# Reading a nanobody's interface with a HicA toxin

How can a binder hold a surface that mixes charged and oily groups? The target is a type II toxin-antitoxin system HicA family toxin from Rhodocyclales, and the site pairs an acidic helix with a strand bearing aromatic residues. Carboxylates need polar partners when they lose water, whereas aromatic rings suit nonpolar neighbors.

Target: MSNKAKQVARLRSLPADFTWDEATRLLKLCGFEQLKSKGGSGRKFRHGSGVKFFAHEPHPEPILKKYALEDLIEALQNAGEIE

Starting nanobody: QVQLQESGGGLVQAGGSLRLSCAASGNISSFRRVGWYRQAPGKERELVASISSLGFIDYADSVKGRFTISRDNAKNTVYLQMNSLKPEDTAVYYCAAIPRENLGVDYYNPGNLDYWGQGTQVTVSS

This is the structural model for those sequences.
């Protein structure tokens, strides 16, 4: 199982400890690039297909909430990077 | 302008069932998520159930196993089937939606949503 496939399986389980670093690494593995931020905690990503992903970088804990994981899965699916 | 209209509320005895409907003025596939929220007298509005365009579903713990959310794209409608109703379920029930382009919305917090129906009253008598 590829490194990407292992991380997707972890994401799909909607774990309570999925980190910002895990999310950004997975986005990069899936062909998303991070766009320039305009300040604040908002972070934008774009796939070559035109699909976008947005999330607030979590603080003080680097853990993403469930709704952000759901949004991440949707972005990856819409980009055709996962089933 | 997006408009949502709830229907199906009413008076029912404890243990009974009701089915709420949320009809959208536009195509419901243009929403990334549609949810049901409720507000009992003197309480804050709270999430009851939510469904995404990709089938992610959440329920409040208090309704798990009793309520079922579903969507019917052909009828442009989201439903809330409410079984085994309790007096504690008495509230105004609101439909709310998140448009496709609105990313990063924490739907557990009603204050983050901008698109609401007018509400339908559900009253459960003991």
């Amino acid at each position: 199982m590829s490194n990407k496939a292992k991380q997707v399986a972890r994401l799909r389980s909607l774990p309570a400890d999925f980190t910002w670093d895990e999310a950004t690494r997975l986005l990069k593995l899936c062909g998303f690039e991070q766009l320039k931020s305009k300040g604040g905690s908002g972070r934008k990503f774009r796939h070559g297909s035109g699909v976008k992903f947005f999330a607030h970088e979590p603080h003080p804990e680097p853990i993403l909430k469930k709704y952000a994981l759901e949004d991440l899965i949707e972005a990856l699916q819409n980009a055709g990077e996962i089933e | 302008q997006v408009q949502l209209q709830e229907s199906g509320g009413g008076l029912v005895q404890a243990g009974g069932s009701l089915r709420l409907s949320c009809a959208a003025s536009g195509n419901i596939s243009s929403f990334r998520r549609v949810g049901w929220y409720r507000q009992a007298p003197g309480k804050e509005r709270e999430l009851v159930a939510s469904i995404s365009s990709l089938g992610f579903i959440d329920y409040a713990d208090s309704v798990k196993g009793r309520f079922t959310i579903s969507r019917d794209n052909a009828k442009n409608t989201v439903y809330l089937q409410m079984n085994s109703l309790k007096p504690e379920d008495t509230a105004v029930y609101y439909c709310a939606a998140i448009p496709r382009e609105n990313l990063g919305v924490d739907y557990y917090n009603p204050g983050n949503l901008d698109y609401w129906g007018q509400g339908t009253q559900v009253t459960v008598s003991s």

Numbering is sequential along each chain, with no antibody scheme applied. Every structure and outcome here is computed, with no affinity measurement behind it. Each step alters the incumbent, the best design so far, and its substitutions are kept only if predicted binding improves.

## The charged rim and CDR3

Step 1. Is binding better after R32L, R33S and L103R?

Prediction: No, it is far worse. In the starting binder, CDR1's R32 forms salt bridges with target D71 and E74, and R33 with target E70. CDR3's L103 rests against target K52, F53 and F54. The variant has no reliable placement, plausibly because it strips charge from beside the acids and adds it beside aromatic rings.

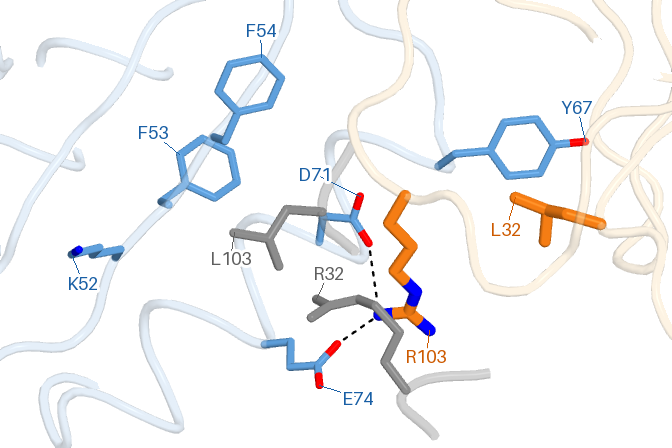
L103R and R32L near target F53, F54, D71 and E74, with old side chains gray, new ones orange and target residues blue. Only one of the repeated predictions is pictured each time, with dashes for its possible hydrogen bonds; the text follows the consensus of the predictions, so the two can differ.

Step 2. Which binds more tightly, the L103H, G104E variant or the incumbent?

Prediction: The incumbent, by far. Binder G104 had hydrogen-bonded through its backbone to target D71, which a glutamate might repel, and histidine is more polar than the leucine it replaces. These are inferences, since the variant's position is uncertain.

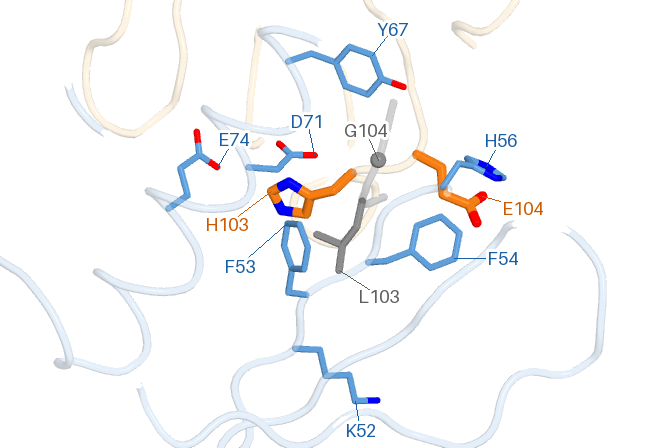
L103H and G104E laid onto the earlier pose, near target F53, F54 and D71.

Step 3. Say we introduce S52D and D106E. Gain, loss or no real change?

Prediction: A large loss. Binder S52, in CDR2, had no stable contact, while D106 paired with target K65 and lay against Y67. No dependable pose emerges; extra negative charge near an acidic helix is one possible cause.

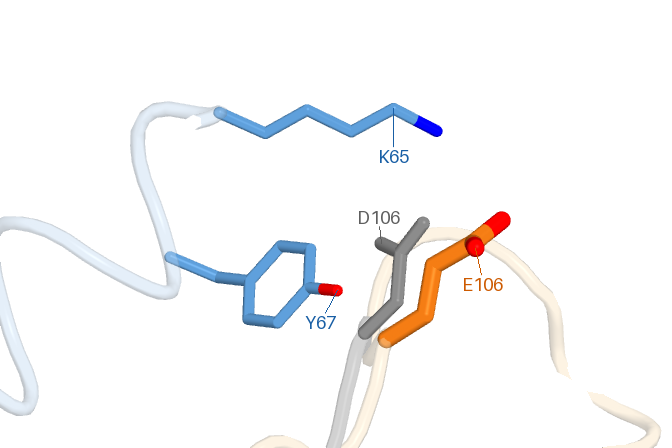
D106E laid onto the earlier pose, beside target K65 and Y67.

Step 4. Do D58E and V105K improve binding?

Prediction: Yes, and this variant becomes the incumbent. Binder E58 keeps the salt bridge to target K66 without the aspartate's closeness to target E70, which may ease repulsion. Binder Y107 gains packing against E70. K105, like the valine before it, only grazes target Y67 and D71.

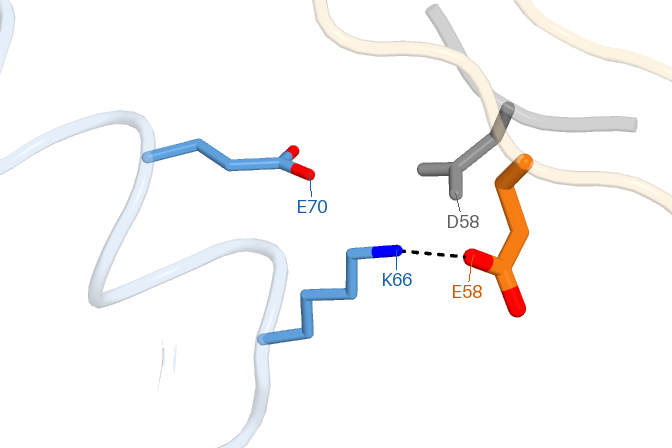
D58E beside target K66 and E70.

Step 5. Set V34I, S53R and K105I against the incumbent: which binds more tightly?

Prediction: The incumbent does. Binder position 53 goes from brushing target E74 to forming a salt bridge with it. Position 34 still makes no lasting contact, and 105 remains marginal. The contacts do not explain the decline, but an added salt bridge evidently guarantees nothing.

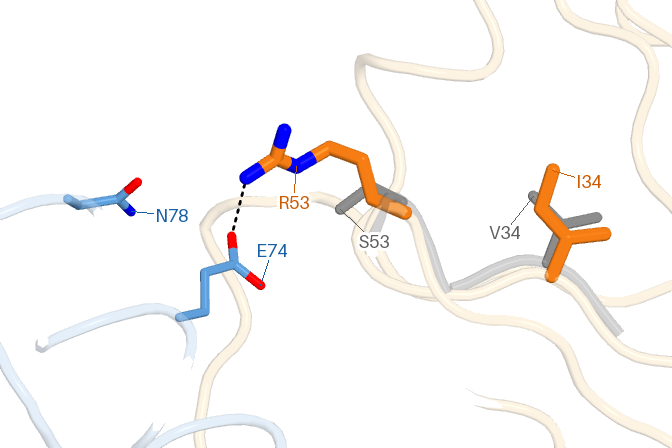
S53R and V34I, with target E74 and N78.

Step 6. Suppose we make L103H and Y107K. Gain, loss or no change?

Prediction: A large loss, with no trustworthy pose. Binder L103 had covered target F53 and F54, while Y107 lay against target Y67 and E70 and hydrogen-bonded to E70. Lysine complements an acid's charge but probably cannot replace the ring's broad surface.

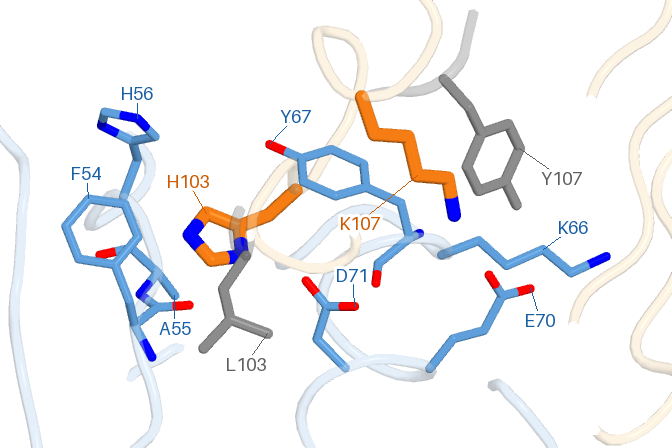
L103H and Y107K laid onto the earlier pose, near target F54, Y67 and E70.

## The loops around target E74

Step 7. Is binding better after R32W and R100K?

Prediction: Far better, and both are carried forward. The binder's arginines had formed salt bridges, R32 with target D71 and E74, and R100 with E74. Now W32 lies against D71 and E74 and hydrogen-bonds to E74, while K100 packs against target N78.

The pose shifts. Binder S52 and S53 gain hydrogen bonds to E74, with S53's backbone joining in. Binder R33 and E58 lose their salt bridges, and F56 leaves target L14. Close packing with neutral donors may suit this acid better than flexible charges do, though neither substitution can be credited alone.

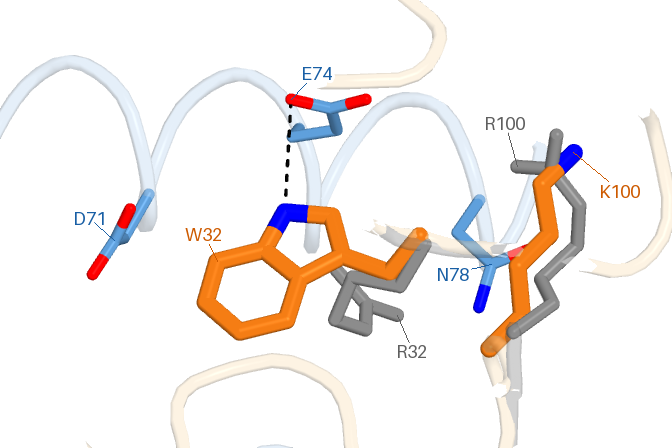
R32W and R100K near target D71, E74 and N78, with the old binder laid onto the new pose.

Step 8. Which binds more tightly, the L54A, F56L, K105S variant or the incumbent?

Prediction: The incumbent, by a wide margin. Binder L54 had packed against target E74 and Q77, binder F56 against target E70 and I73, and K105 against target F54. All three side chains shrink, and the lost surface may be why no convincing pose is found.

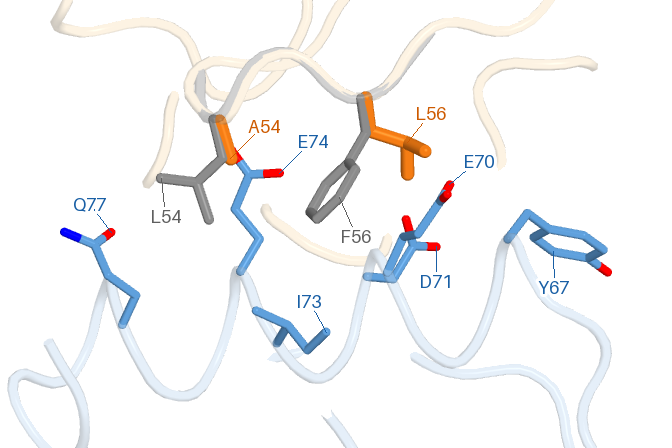
L54A and F56L laid onto the earlier pose, near target E70, I73, E74 and Q77.

Step 9. Say we introduce I57L, P99L and Y108R. Gain, loss or no change?

Prediction: A gain, making this the incumbent. None of these binder positions had a steady contact. Now L57 just reaches target E70, R108 just reaches target Y67, and L99 still has no regular partner. Binder W32 even loses its hydrogen bond to target E74. The contacts leave the gain unexplained; loop shape might contribute.

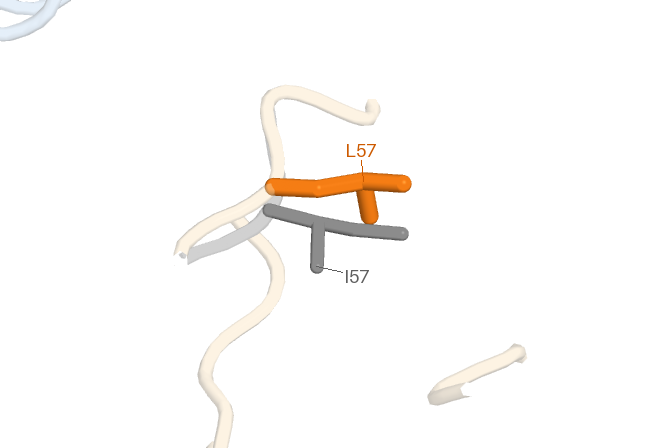
I57L, with no target residue close enough to be drawn.

Step 10. Do S52R, L54N and K105V improve binding?

Prediction: No, it is far worse, and the binder cannot be placed with confidence. Its S52 had hydrogen-bonded to target E74, L54 had covered target I73, E74 and Q77, and K105 had met target F54. Arginine may crowd the serine's space, while asparagine offers less nonpolar surface than leucine.

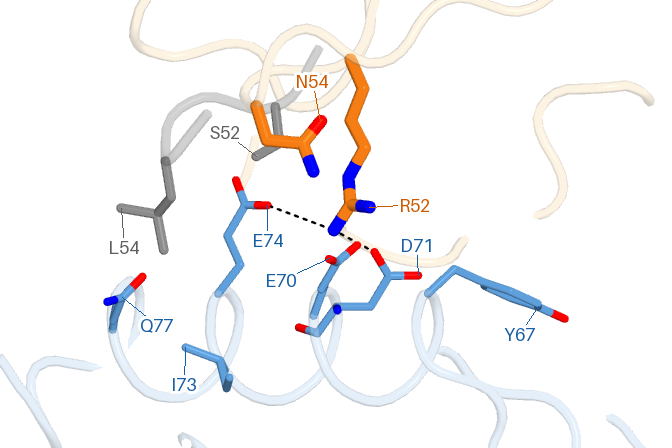
S52R and L54N near target I73, E74 and Q77.

## Where strand meets helix

Step 11. Compare the L57P, G104Y variant with the incumbent: which binds more tightly?

Prediction: The incumbent, by far. Binder G104 had skimmed target F53, F54 and D71; tyrosine instead presses against target K52 and F53. Position 57 trades a faint contact with target E70 for one with Y67. The pose moves, and binder W32 and R33 gain bonds to D71, but binder S52 and S53 lose theirs to target E74. The new bulk may displace the binder, or proline may distort CDR2.

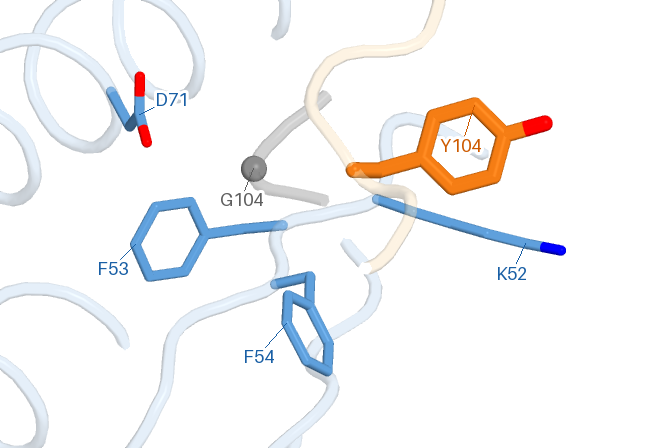
G104Y beside target K52, F53, F54 and D71.

Step 12. Suppose we make S52T, K100H and L103I. Gain, loss or no change?

Prediction: A large loss. Binder T52 retains the hydrogen bond to target E74, and H100 still meets target N78. Like leucine, I103 contacts target F53, E74, A75 and N78 and bonds backbone to backbone with target F54. Binder R33 gains a salt bridge to target D71, but S53's backbone bond to E74 disappears. Such modest changes hardly explain the drop, though the branched side chains may fit less well.

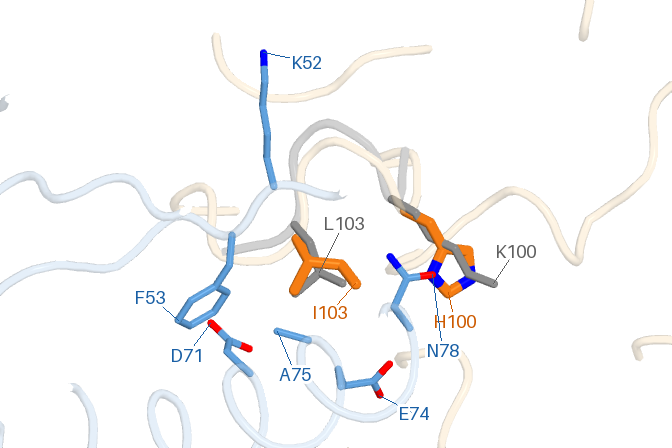
L103I and K100H near target F53, E74, A75 and N78.

## CDR2 along the helix

Step 13. Is binding better after F56I and E58Q?

Prediction: No, it is far worse. Binder I56 keeps contact with target E70 but loses I73, and position 58 has no steady partner either way. Binder W32 swaps packing for a hydrogen bond at target E74, S53 loses its backbone bond there, and L54 leaves target Q77. The phenyl ring may help seat the whole loop.

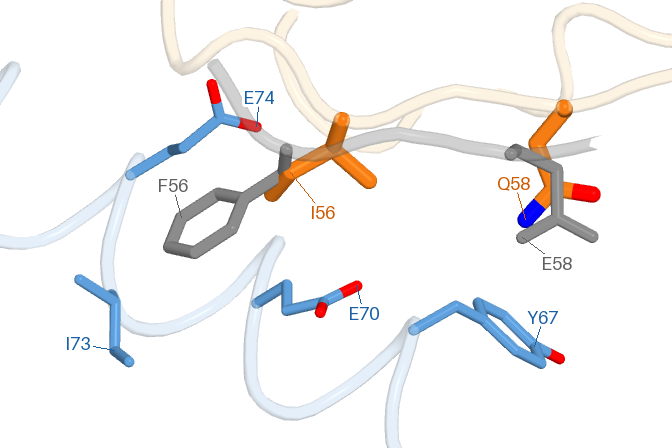
F56I and E58Q, with target Y67, E70, I73 and E74.

Step 14. Which binds more tightly, the L54H, R108W variant or the incumbent?

Prediction: The incumbent, by a large margin. Binder H54 adds hydrogen bonds to target E74 and Q77 but gives up target I73, and W108 loses the light contact with target Y67. Binder S53 no longer bonds to E74, and W32 again trades packing for a hydrogen bond. The new polar contacts apparently cannot repay these losses.

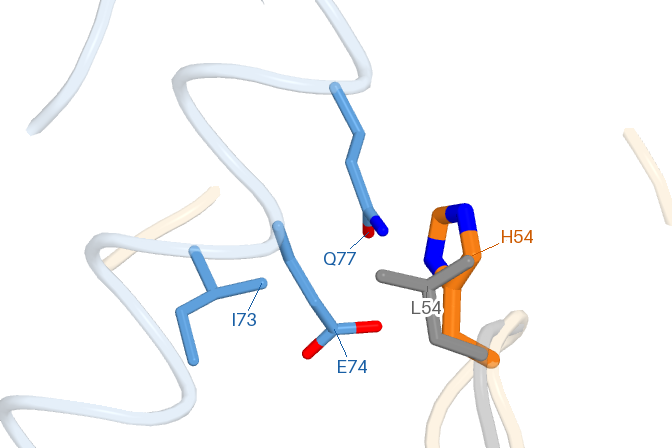
L54H beside target I73, E74 and Q77.

Step 15. Say we introduce W32R and L54G. Gain, loss or no change?

Prediction: A large loss. Binder R32 replaces tryptophan's packing on target D71 and E74 with a salt bridge to D71. G54 keeps the backbone bond to E74 but loses leucine's packing. The pose shifts: binder R33 regains target E70, while K100 leaves target N78, and S53 and L103 lose their backbone bonds. Salt bridges again seem a poor exchange for close fit.

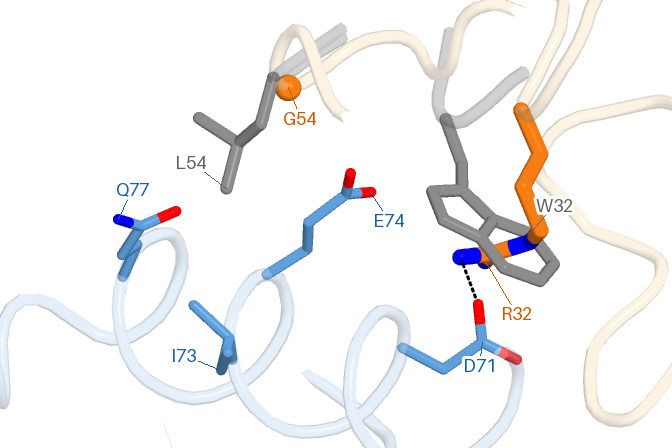
L54G and W32R near target D71, I73, E74 and Q77.

## CDR3 beside the aromatic strand

Step 16. Do K100E and L103Y improve binding?

Prediction: No, it is far worse, with no reliable pose. Binder K100 had rested against target N78, and L103 between target F53 and the helix. Glutamate brings negative charge toward an acidic surface, and tyrosine may be too large for the leucine's niche.

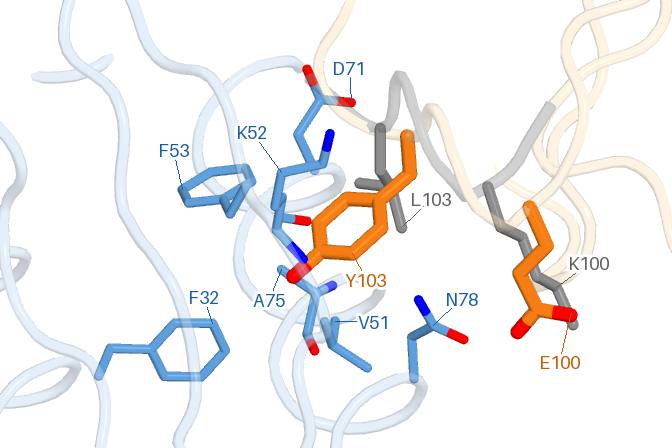
L103Y and K100E laid onto the earlier pose, near target F53, D71, A75 and N78.

Step 17. Set L103F and K105V against the incumbent: which binds more tightly?

Prediction: The incumbent, by far; the variant's placement is uncertain. Phenylalanine is nonpolar like binder L103 but may not fit among target F53, A75 and N78. Valine may also fall short of target F54, which binder K105 had reached.

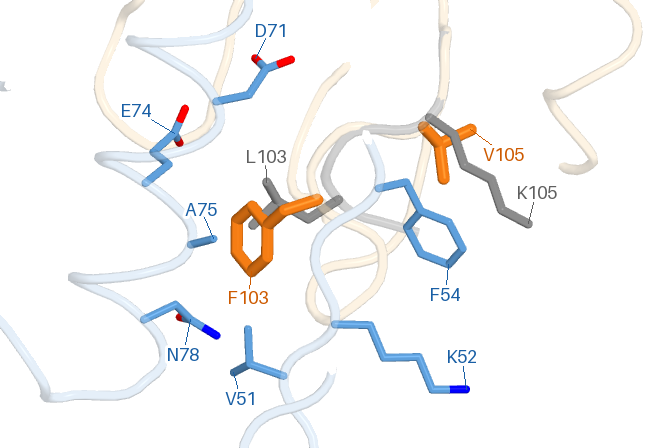
L103F and K105V near target F54, E74, A75 and N78.

## What the target asks of a binder

The best design comes from step 9 and carries R32W, I57L, D58E, P99L, R100K, V105K and Y108R. It is predicted to bind far better than the start, and its modelled interface is a confident one.

Final nanobody: QVQLQESGGGLVQAGGSLRLSCAASGNISSFWRVGWYRQAPGKERELVASISSLGFLEYADSVKGRFTISRDNAKNTVYLQMNSLKPEDTAVYYCAAILKENLGKDYRNPGNLDYWGQGTQVTVSS

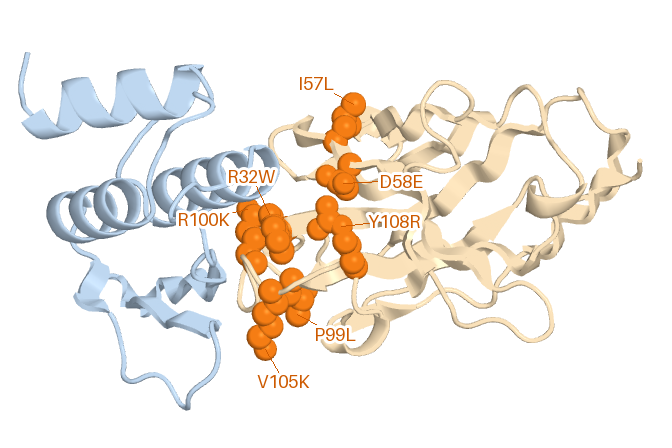
The final complex, with the target pale blue, the binder pale orange and side chains that differ from the start as orange spheres.

The predictions favor surrounding target E74 with small neutral donors, binder S52 and S53, together with the backbone at 53 and 54. Around them they favor broad nonpolar side chains on the helix: W32 over target D71 and E74, L54 over I73, E74 and Q77, and F56 over E70 and I73. In CDR3 they favor leucine at 103, lodged between strand and helix and backbone-bonded to target F54. Small G104 sits beside it, and lysines at 100 and 105 reach target N78 and F54.

They disfavor shrinking the binder's side chains at 54 or 56, enlarging those at 52, 53 or 104, replacing L103, and trading packing for salt bridges. Because every substitution comes with others, these preferences are inferences from combinations.